# Side-chain substitutions in a minibinder against a VapC family toxin

The starting design is an 85-residue minibinder with two helices and three strands, and it has no reliably defined position on its target. That target is a VapC family toxin from a type II toxin-antitoxin system of Actinomycetes, and the sequence used may represent a single domain.

Target sequence: MVSFNGPVVYDAGALLAAERGDDRMRALHRRFLLHGISPDVPSPVLTQAWRDGSRQVGLTRLLKGCAVLPTDEEVAKHAGVLLRMSRTCDAVDAIVVATAMKYAATVVTSDPKDLQQISDAAAFHLGLVEV

Starting design: MSTRERIEEILNEAAKKFAKETGLDKRYKVSVYVDEDKEKGLYIAFLRLDGKSGATSMPVAVFKAEGLEKAIEIVRKEVERVAAQ

The predicted pose of the binder on its target:
Amino acid sequence: MVSFNGPVVYDAGALLAAERGDDRMRALHRRFLLHGISPDVPSPVLTQAWRDGSRQVGLTRLLKGCAVLPTDEEVAKHAGVLLRMSRTCDAVDAIVVATAMKYAATVVTSDPKDLQQISDAAAFHLGLVEV
Amino acid sequence: MSTRERIEEILNEAAKKFAKETGLDKRYKVSVYVDEDKEKGLYIAFLRLDGKSGATSMPVAVFKAEGLEKAIEIVRKEVERVAAQ
């Protein structure tokens, strides 16, 4: 009897894991849906994963259970500050972190090191689940 | 006792120990519970924090039974992260 109530953000690694049918990602996503949680996908993350939706059945199915979020000016500016503070250059990773900070969300990722580097530079303890 | 229940007991005891070591237990009642995907042979560990304003739960690890030691370390790091907030 599992109950959780926090918002969730996916990065590109999570989307690609779902697309290839990764067992951990599928198990986790299924649990979010069972609890009525629609994971958020920042729109630049979708850009990193989307190529030809007719050939990306796993990704298309995953996205039906997600909410794709535009990146507004507030999040975009915050991400730029995060890049400066962390001395890194991956704008999409910074947008993922900024989005998660705004919504107090846990991030599902295939590579937590890069996101943690950004959040640590801002002295923010980001919740991460590795898939 | 099932494997899931034994894994849950181990992680829950570890989380309570880590919460005491960090002082997080002064802010929250800390627990772990574990769900199982039997078809895939996977466990999902959730860290639960019961505080004055209510309870939150978050997934922290997805692992096979042989990954329990790594899952314990992940729980420790997450308790430390929350305690530092």

All structures here are computer models, and all effects on binding are predicted from them rather than measured. Each round makes one or more substitutions in the current lead, the best binder so far, and is compared with that lead.

1. The substitution D35V weakens predicted binding. It replaces a carboxylate on the binder's first strand with a small, branched hydrophobic group. Neither version has a dependable placement on the target, so contacts cannot explain the difference. The starting design remains the current lead.

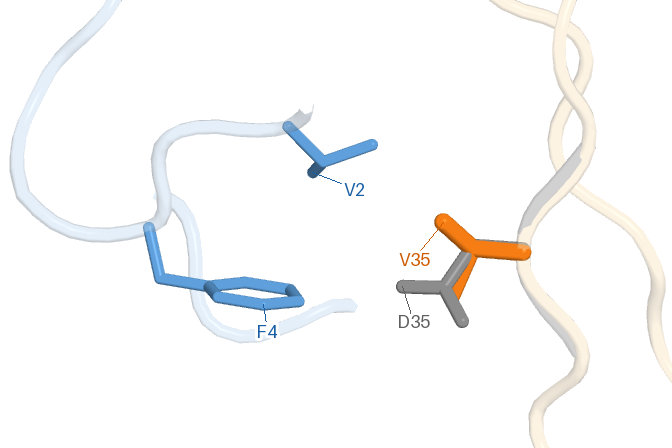
D35V near target Val2 and Phe4, with the old binder laid onto the new pose, the old side chain gray, the new one orange and target residues blue. Dashes in these pictures mark polar contacts in a single prediction; some don't hold up in repeat predictions, and the text doesn't count them.

2. With P59V, predicted binding is also weaker. Valine generally suits a strand better than proline does, but that preference brings no benefit in the binder's third strand. The complex is still too uncertain to interpret, and Pro59 stays.

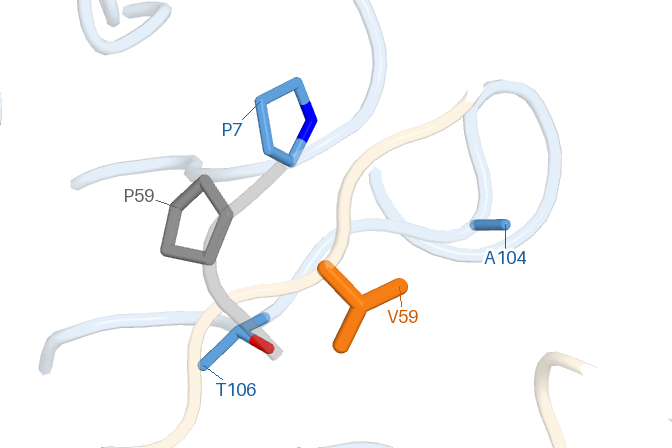
P59V near target Pro7, Ala104 and Thr106, with the old binder overlaid on the new pose.

3. D37M gives weaker predicted binding as well. A flexible, nonpolar side chain replaces an acid on the binder's first strand, again without a settled interface to show why it matters. Asp37 is kept.

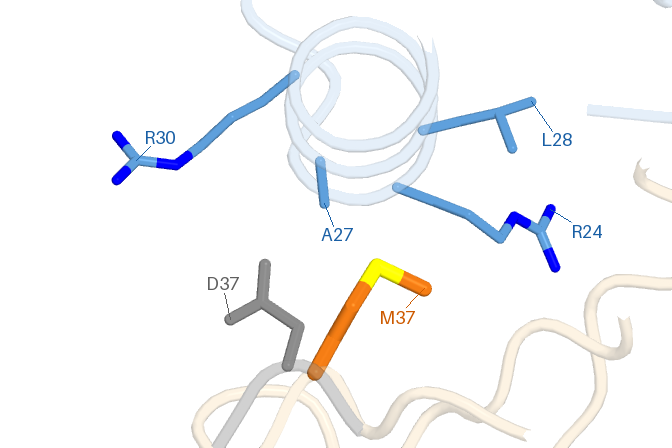
D37M with target Arg24, Ala27, Leu28 and Arg30.

4. M58Y makes predicted binding stronger, and the variant becomes the current lead. The binder now takes a defined position on the target. Yet its new tyrosine, on the third strand, only grazes target Phe4 and Thr106. So little direct contact hardly accounts for the gain, and the effect may instead lie in how the strand is presented.

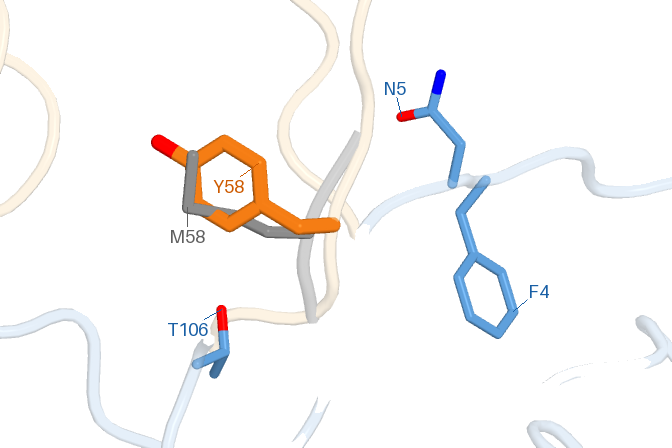
M58Y with target Phe4, Asn5 and Thr106.

5. Y58Q leaves predicted binding about the same. Glutamine trades the ring's light contacts for a hydrogen bond to target Thr106. Elsewhere, binder Leu42 comes to rest against target Ala27, while binder Phe46 loses its contact with target Val2. These changes may offset one another, and an aromatic ring appears unnecessary at position 58. The current lead retains Tyr58.

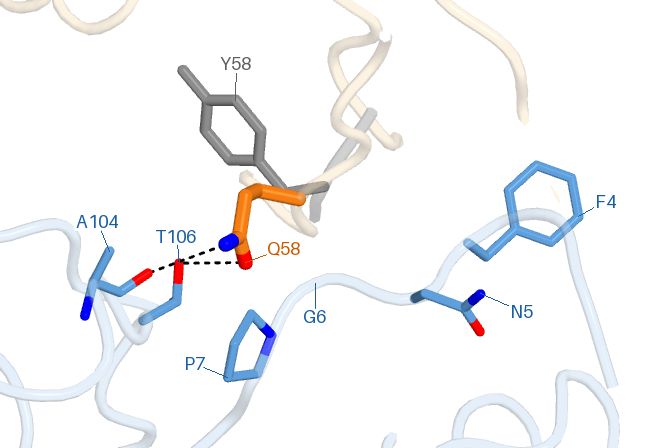
Y58Q with target Phe4, Asn5, Gly6, Pro7, Ala104 and Thr106.

6. Under Y58R, predicted binding is far weaker. Where tyrosine brushed target Phe4 and Thr106, arginine leaves the binder without a reliable placement. Since neutral, polar glutamine is tolerated, the likelier difficulty is arginine's charge or reach. The substitution is dropped.

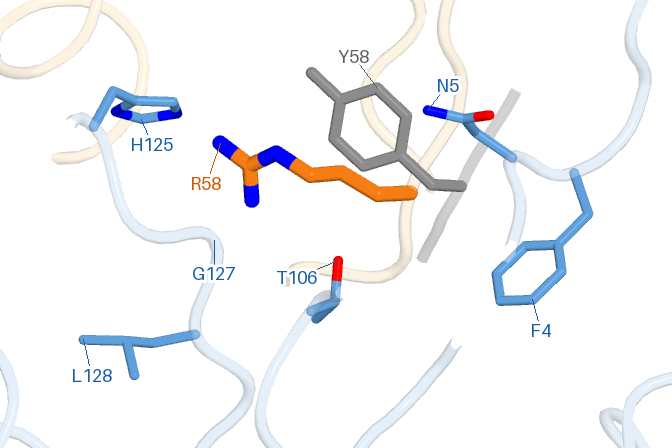
Y58R with target Phe4, Asn5, Thr106, His125, Gly127 and Leu128.

7. P59G+R81K makes predicted binding much weaker. In the current lead, binder Pro59 nestles among target Phe4, Leu28, Phe32 and Val129, a hydrophobic patch. Binder Arg81, on the second helix, lies against target His125 and hydrogen-bonds to its backbone. Glycine removes the proline ring and loosens the chain, while lysine lacks arginine's flat guanidinium group. Either could explain why the variant has no clear placement, and neither is kept.

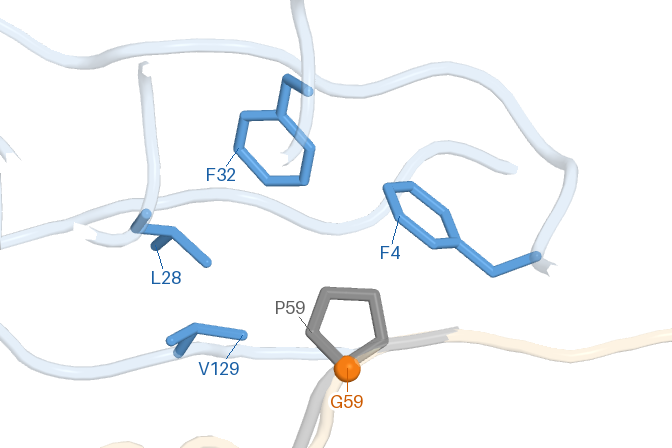
P59G with target Phe4, Leu28, Phe32 and Val129, the variant overlaid on the earlier pose.

8. Predicted binding is far weaker with D35L. Binder Asp35 rests against target Arg31 and forms a salt bridge with it. Leucine cannot pair with that positive charge, and the modelled complex becomes uncertain. Together with the valine result, this suggests that a hydrophobic side chain is a poor match here. The current lead stands.

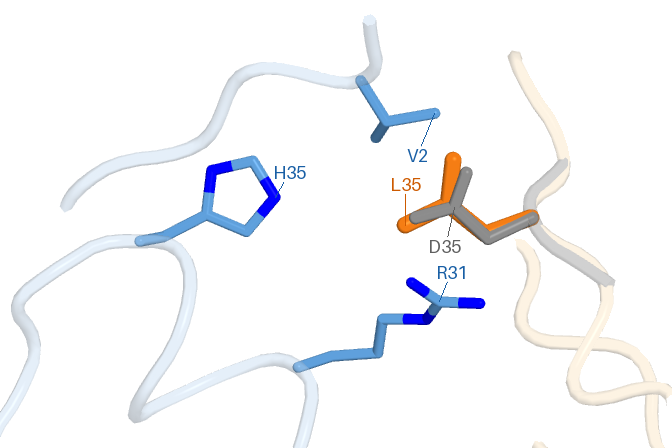
D35L with target Val2, Arg31 and His35, the variant overlaid on the earlier pose.

9. D35E yields far stronger predicted binding and is carried forward. Glutamate preserves the packing and salt bridge with target Arg31. It also contacts target Val2 and hydrogen-bonds to both the Val2 backbone and target His35. One extra methylene apparently lets the same charge reach more partners. Elsewhere, binder Pro59 gains contact with target Thr106, and binder Ser57 stops packing against target Phe4.

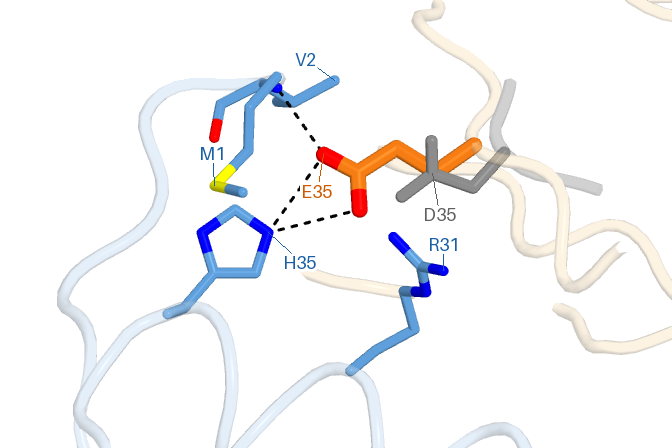
D35E with target Met1, Val2, Arg31 and His35.

10. The pair D37A+Y58I weakens predicted binding greatly and is set aside. Beforehand, binder Asp37 lies against target Ala27, and binder Tyr58 lightly touches target Phe4 and Thr106. Afterward, no placement is dependable. Alanine removes an acid beside an arginine-rich target helix, and isoleucine puts a branch next to the binder's backbone. Neither is tested alone, so the loss cannot be apportioned.

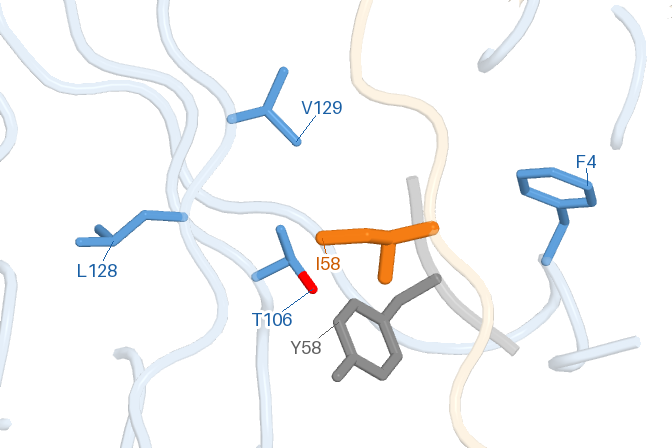
Y58I with target Phe4, Thr106, Leu128 and Val129.

11. V82L strengthens predicted binding and joins the current lead. Valine, on the binder's second helix, makes no consistent target contact, whereas the longer leucine reaches target His125. Covering that ring with nonpolar surface plausibly supplies the gain, although other contacts also shift. Binder Arg48 now packs against target Met1 and binder Tyr58 against target Phe4, while binder Tyr33, Glu35 and Phe46 lose their packing with target Val2.

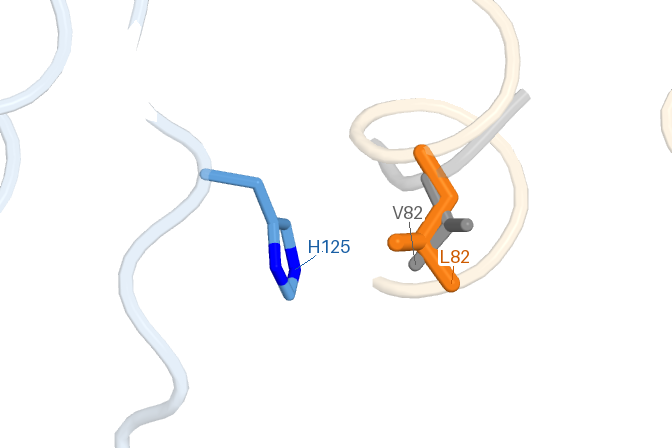
V82L with target His125.

12. With K40D+I44F, predicted binding is stronger, and both substitutions are carried forward. Lys40, in a binder loop, pairs with target Asp23 but sits near the like charge of target Arg26. Aspartate instead forms salt bridges with target Arg26 and Arg30. On the binder's second strand, Ile44 touches only target Leu28, while phenylalanine also reaches Ala27 and Arg31. Binder Tyr33, Glu35 and Phe46 regain their packing with target Val2, although Tyr33 loses a hydrogen bond to the target Phe4 backbone and binder Leu42 parts from target Asp23 and Ala27. Charge matching and broader packing are both plausible causes, and this round cannot separate them.

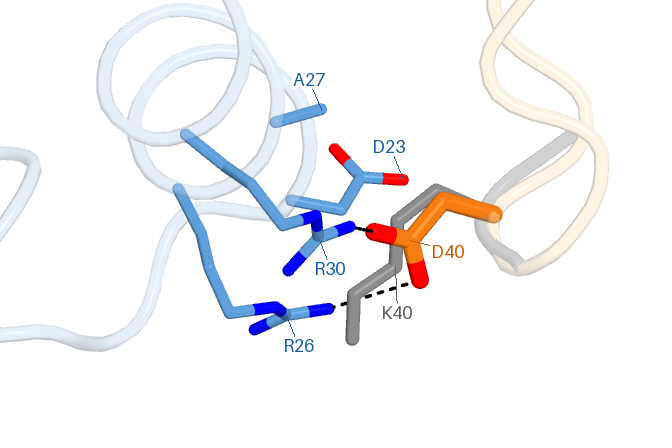
K40D with target Asp23, Arg26, Ala27 and Arg30.

13. E35I leaves predicted binding far weaker and is rejected. Isoleucine can reproduce neither glutamate's salt bridge to target Arg31 nor its hydrogen bonds to target His35 and the Val2 backbone. The binder adopts a different pose, with its Ile35 against target Met85 and Ala122. The glutamate's polar network thus appears to help hold the binder at its site.

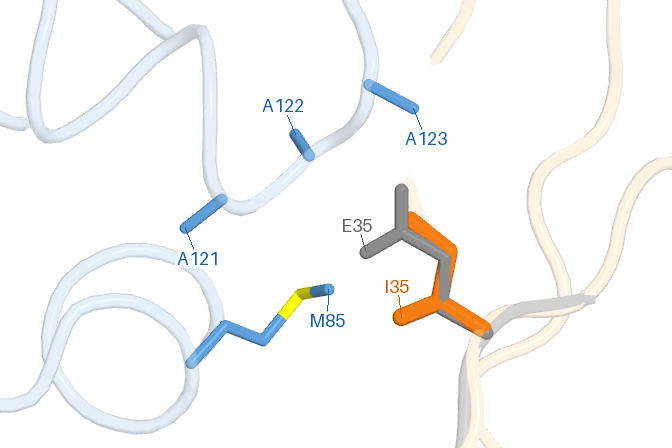
E35I near target Met85, Ala121, Ala122 and Ala123, with the old binder overlaid on the new pose.

14. After D40T, predicted binding is essentially unchanged. Threonine gives up the salt bridges to target Arg26 and Arg30 and merely skims target Ala27 and Arg30. Binder Glu35 also loses its packing with target Val2, and binder Lys64 its salt bridge to target Asp23. The bridges from position 40 therefore seem dispensable, perhaps because water competes for these charges. Any benefit from K40D may have come from removing lysine. Asp40 stays in the current lead.

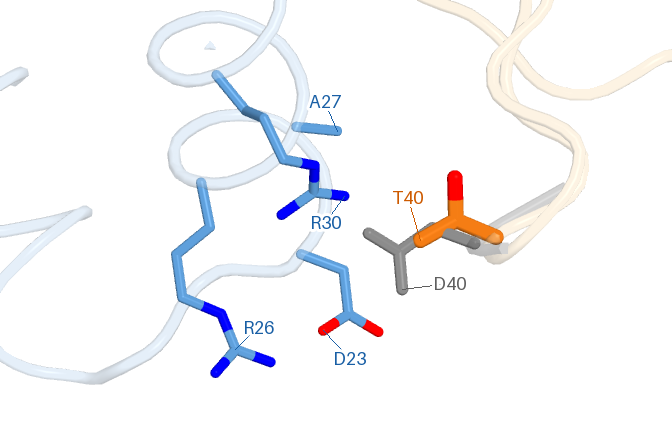
D40T with target Asp23, Arg26, Ala27 and Arg30.

15. E35G+F46L produces much weaker predicted binding. Glycine deletes the side chain that engages target Met1, Val2, Arg31 and His35. On the binder's second strand, leucine replaces an aromatic ring that lies against target Val2 and Phe4. The variant has no settled position and is discarded. Earlier rounds make the loss of glutamate a likely cause, leaving the effect of F46L unknown.

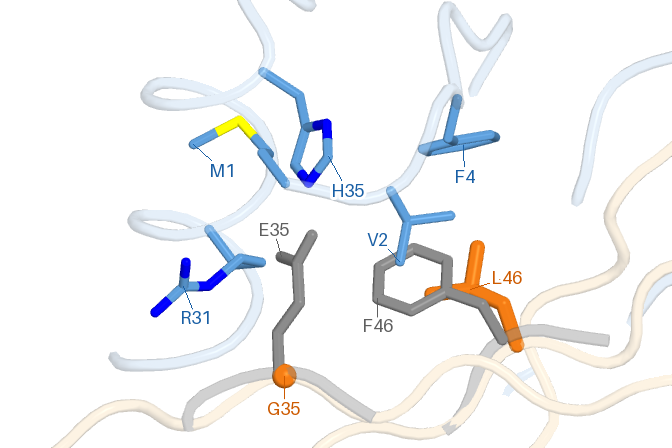
E35G+F46L with target Met1, Val2, Phe4, Arg31 and His35, the variant overlaid on the earlier pose.

16. F44I+G67E makes predicted binding stronger, and the variant becomes the current lead. Binder position 44 returns to isoleucine, keeping contact with target Leu28 but giving up Ala27 and Arg31. In a binder loop, Gly67 has no lasting target contact, whereas glutamate forms a salt bridge with target Arg24. Binder Glu39 gains packing and a salt bridge with target Arg30, and binder Asp40 meets target Asp23. Lost are the packing of binder Glu35 with target Val2, that of binder Glu78 with target His125, and the bridge from binder Lys64 to target Asp23. The new charge pairs may explain the gain, but neither substitution is isolated.

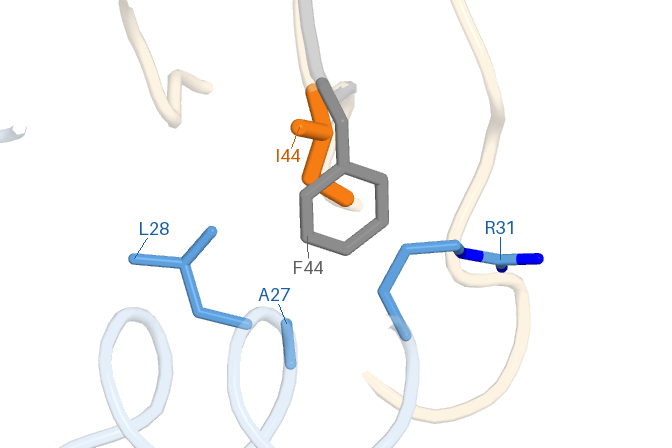
F44I with target Ala27, Leu28 and Arg31.

The best design overall is the product of round 16, which carries D35E+K40D+M58Y+G67E+V82L. Its predicted binding is far stronger than that of the starting design, and its interface is modelled with confidence.

Final design: MSTRERIEEILNEAAKKFAKETGLDKRYKVSVYVEEDKEDGLYIAFLRLDGKSGATSYPVAVFKAEELEKAIEIVRKEVERLAAQ

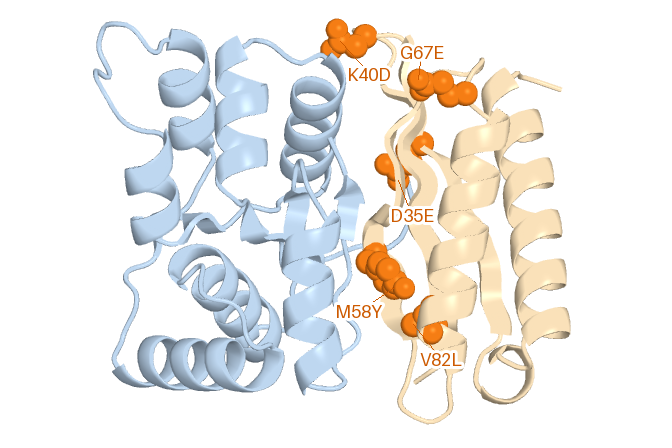
The whole final complex, with the target pale blue, the binder pale orange and the side chains that differ from the start as orange spheres.

The predictions favor, most clearly, glutamate at binder position 35, where it links target Arg31, His35 and the Val2 backbone. Aspartate appears too short to do as much. They also favor acidic groups facing the target's arginine-rich helix: binder Asp37, Glu39 and Asp40 pair with target Arg30, Asp40 also with target Arg26, and binder Glu67 with target Arg24. Not every bridge is needed, since threonine serves about equally well at position 40.

Nonpolar contacts complete the modelled interface. Binder Pro59 sits against target Phe4, Phe32, Thr106 and Val129, and binder Phe46 covers target Val2, Phe4 and Arg31. Either isoleucine or phenylalanine at binder position 44 can meet target Leu28. Leucine is preferred to valine at position 82, where it joins binder Tyr58, Glu78, Arg81 and Gln85 around target His125. Binder position 58 does best with tyrosine or glutamine, both neutral and able to hydrogen-bond.

The predictions argue against hydrophobic residues at binder position 35 and arginine at 58 and, on the less certain evidence of the starting design, against methionine at 37 and valine at 59. Glycine at 35 or 59 also merits caution, although each is tested only alongside another substitution.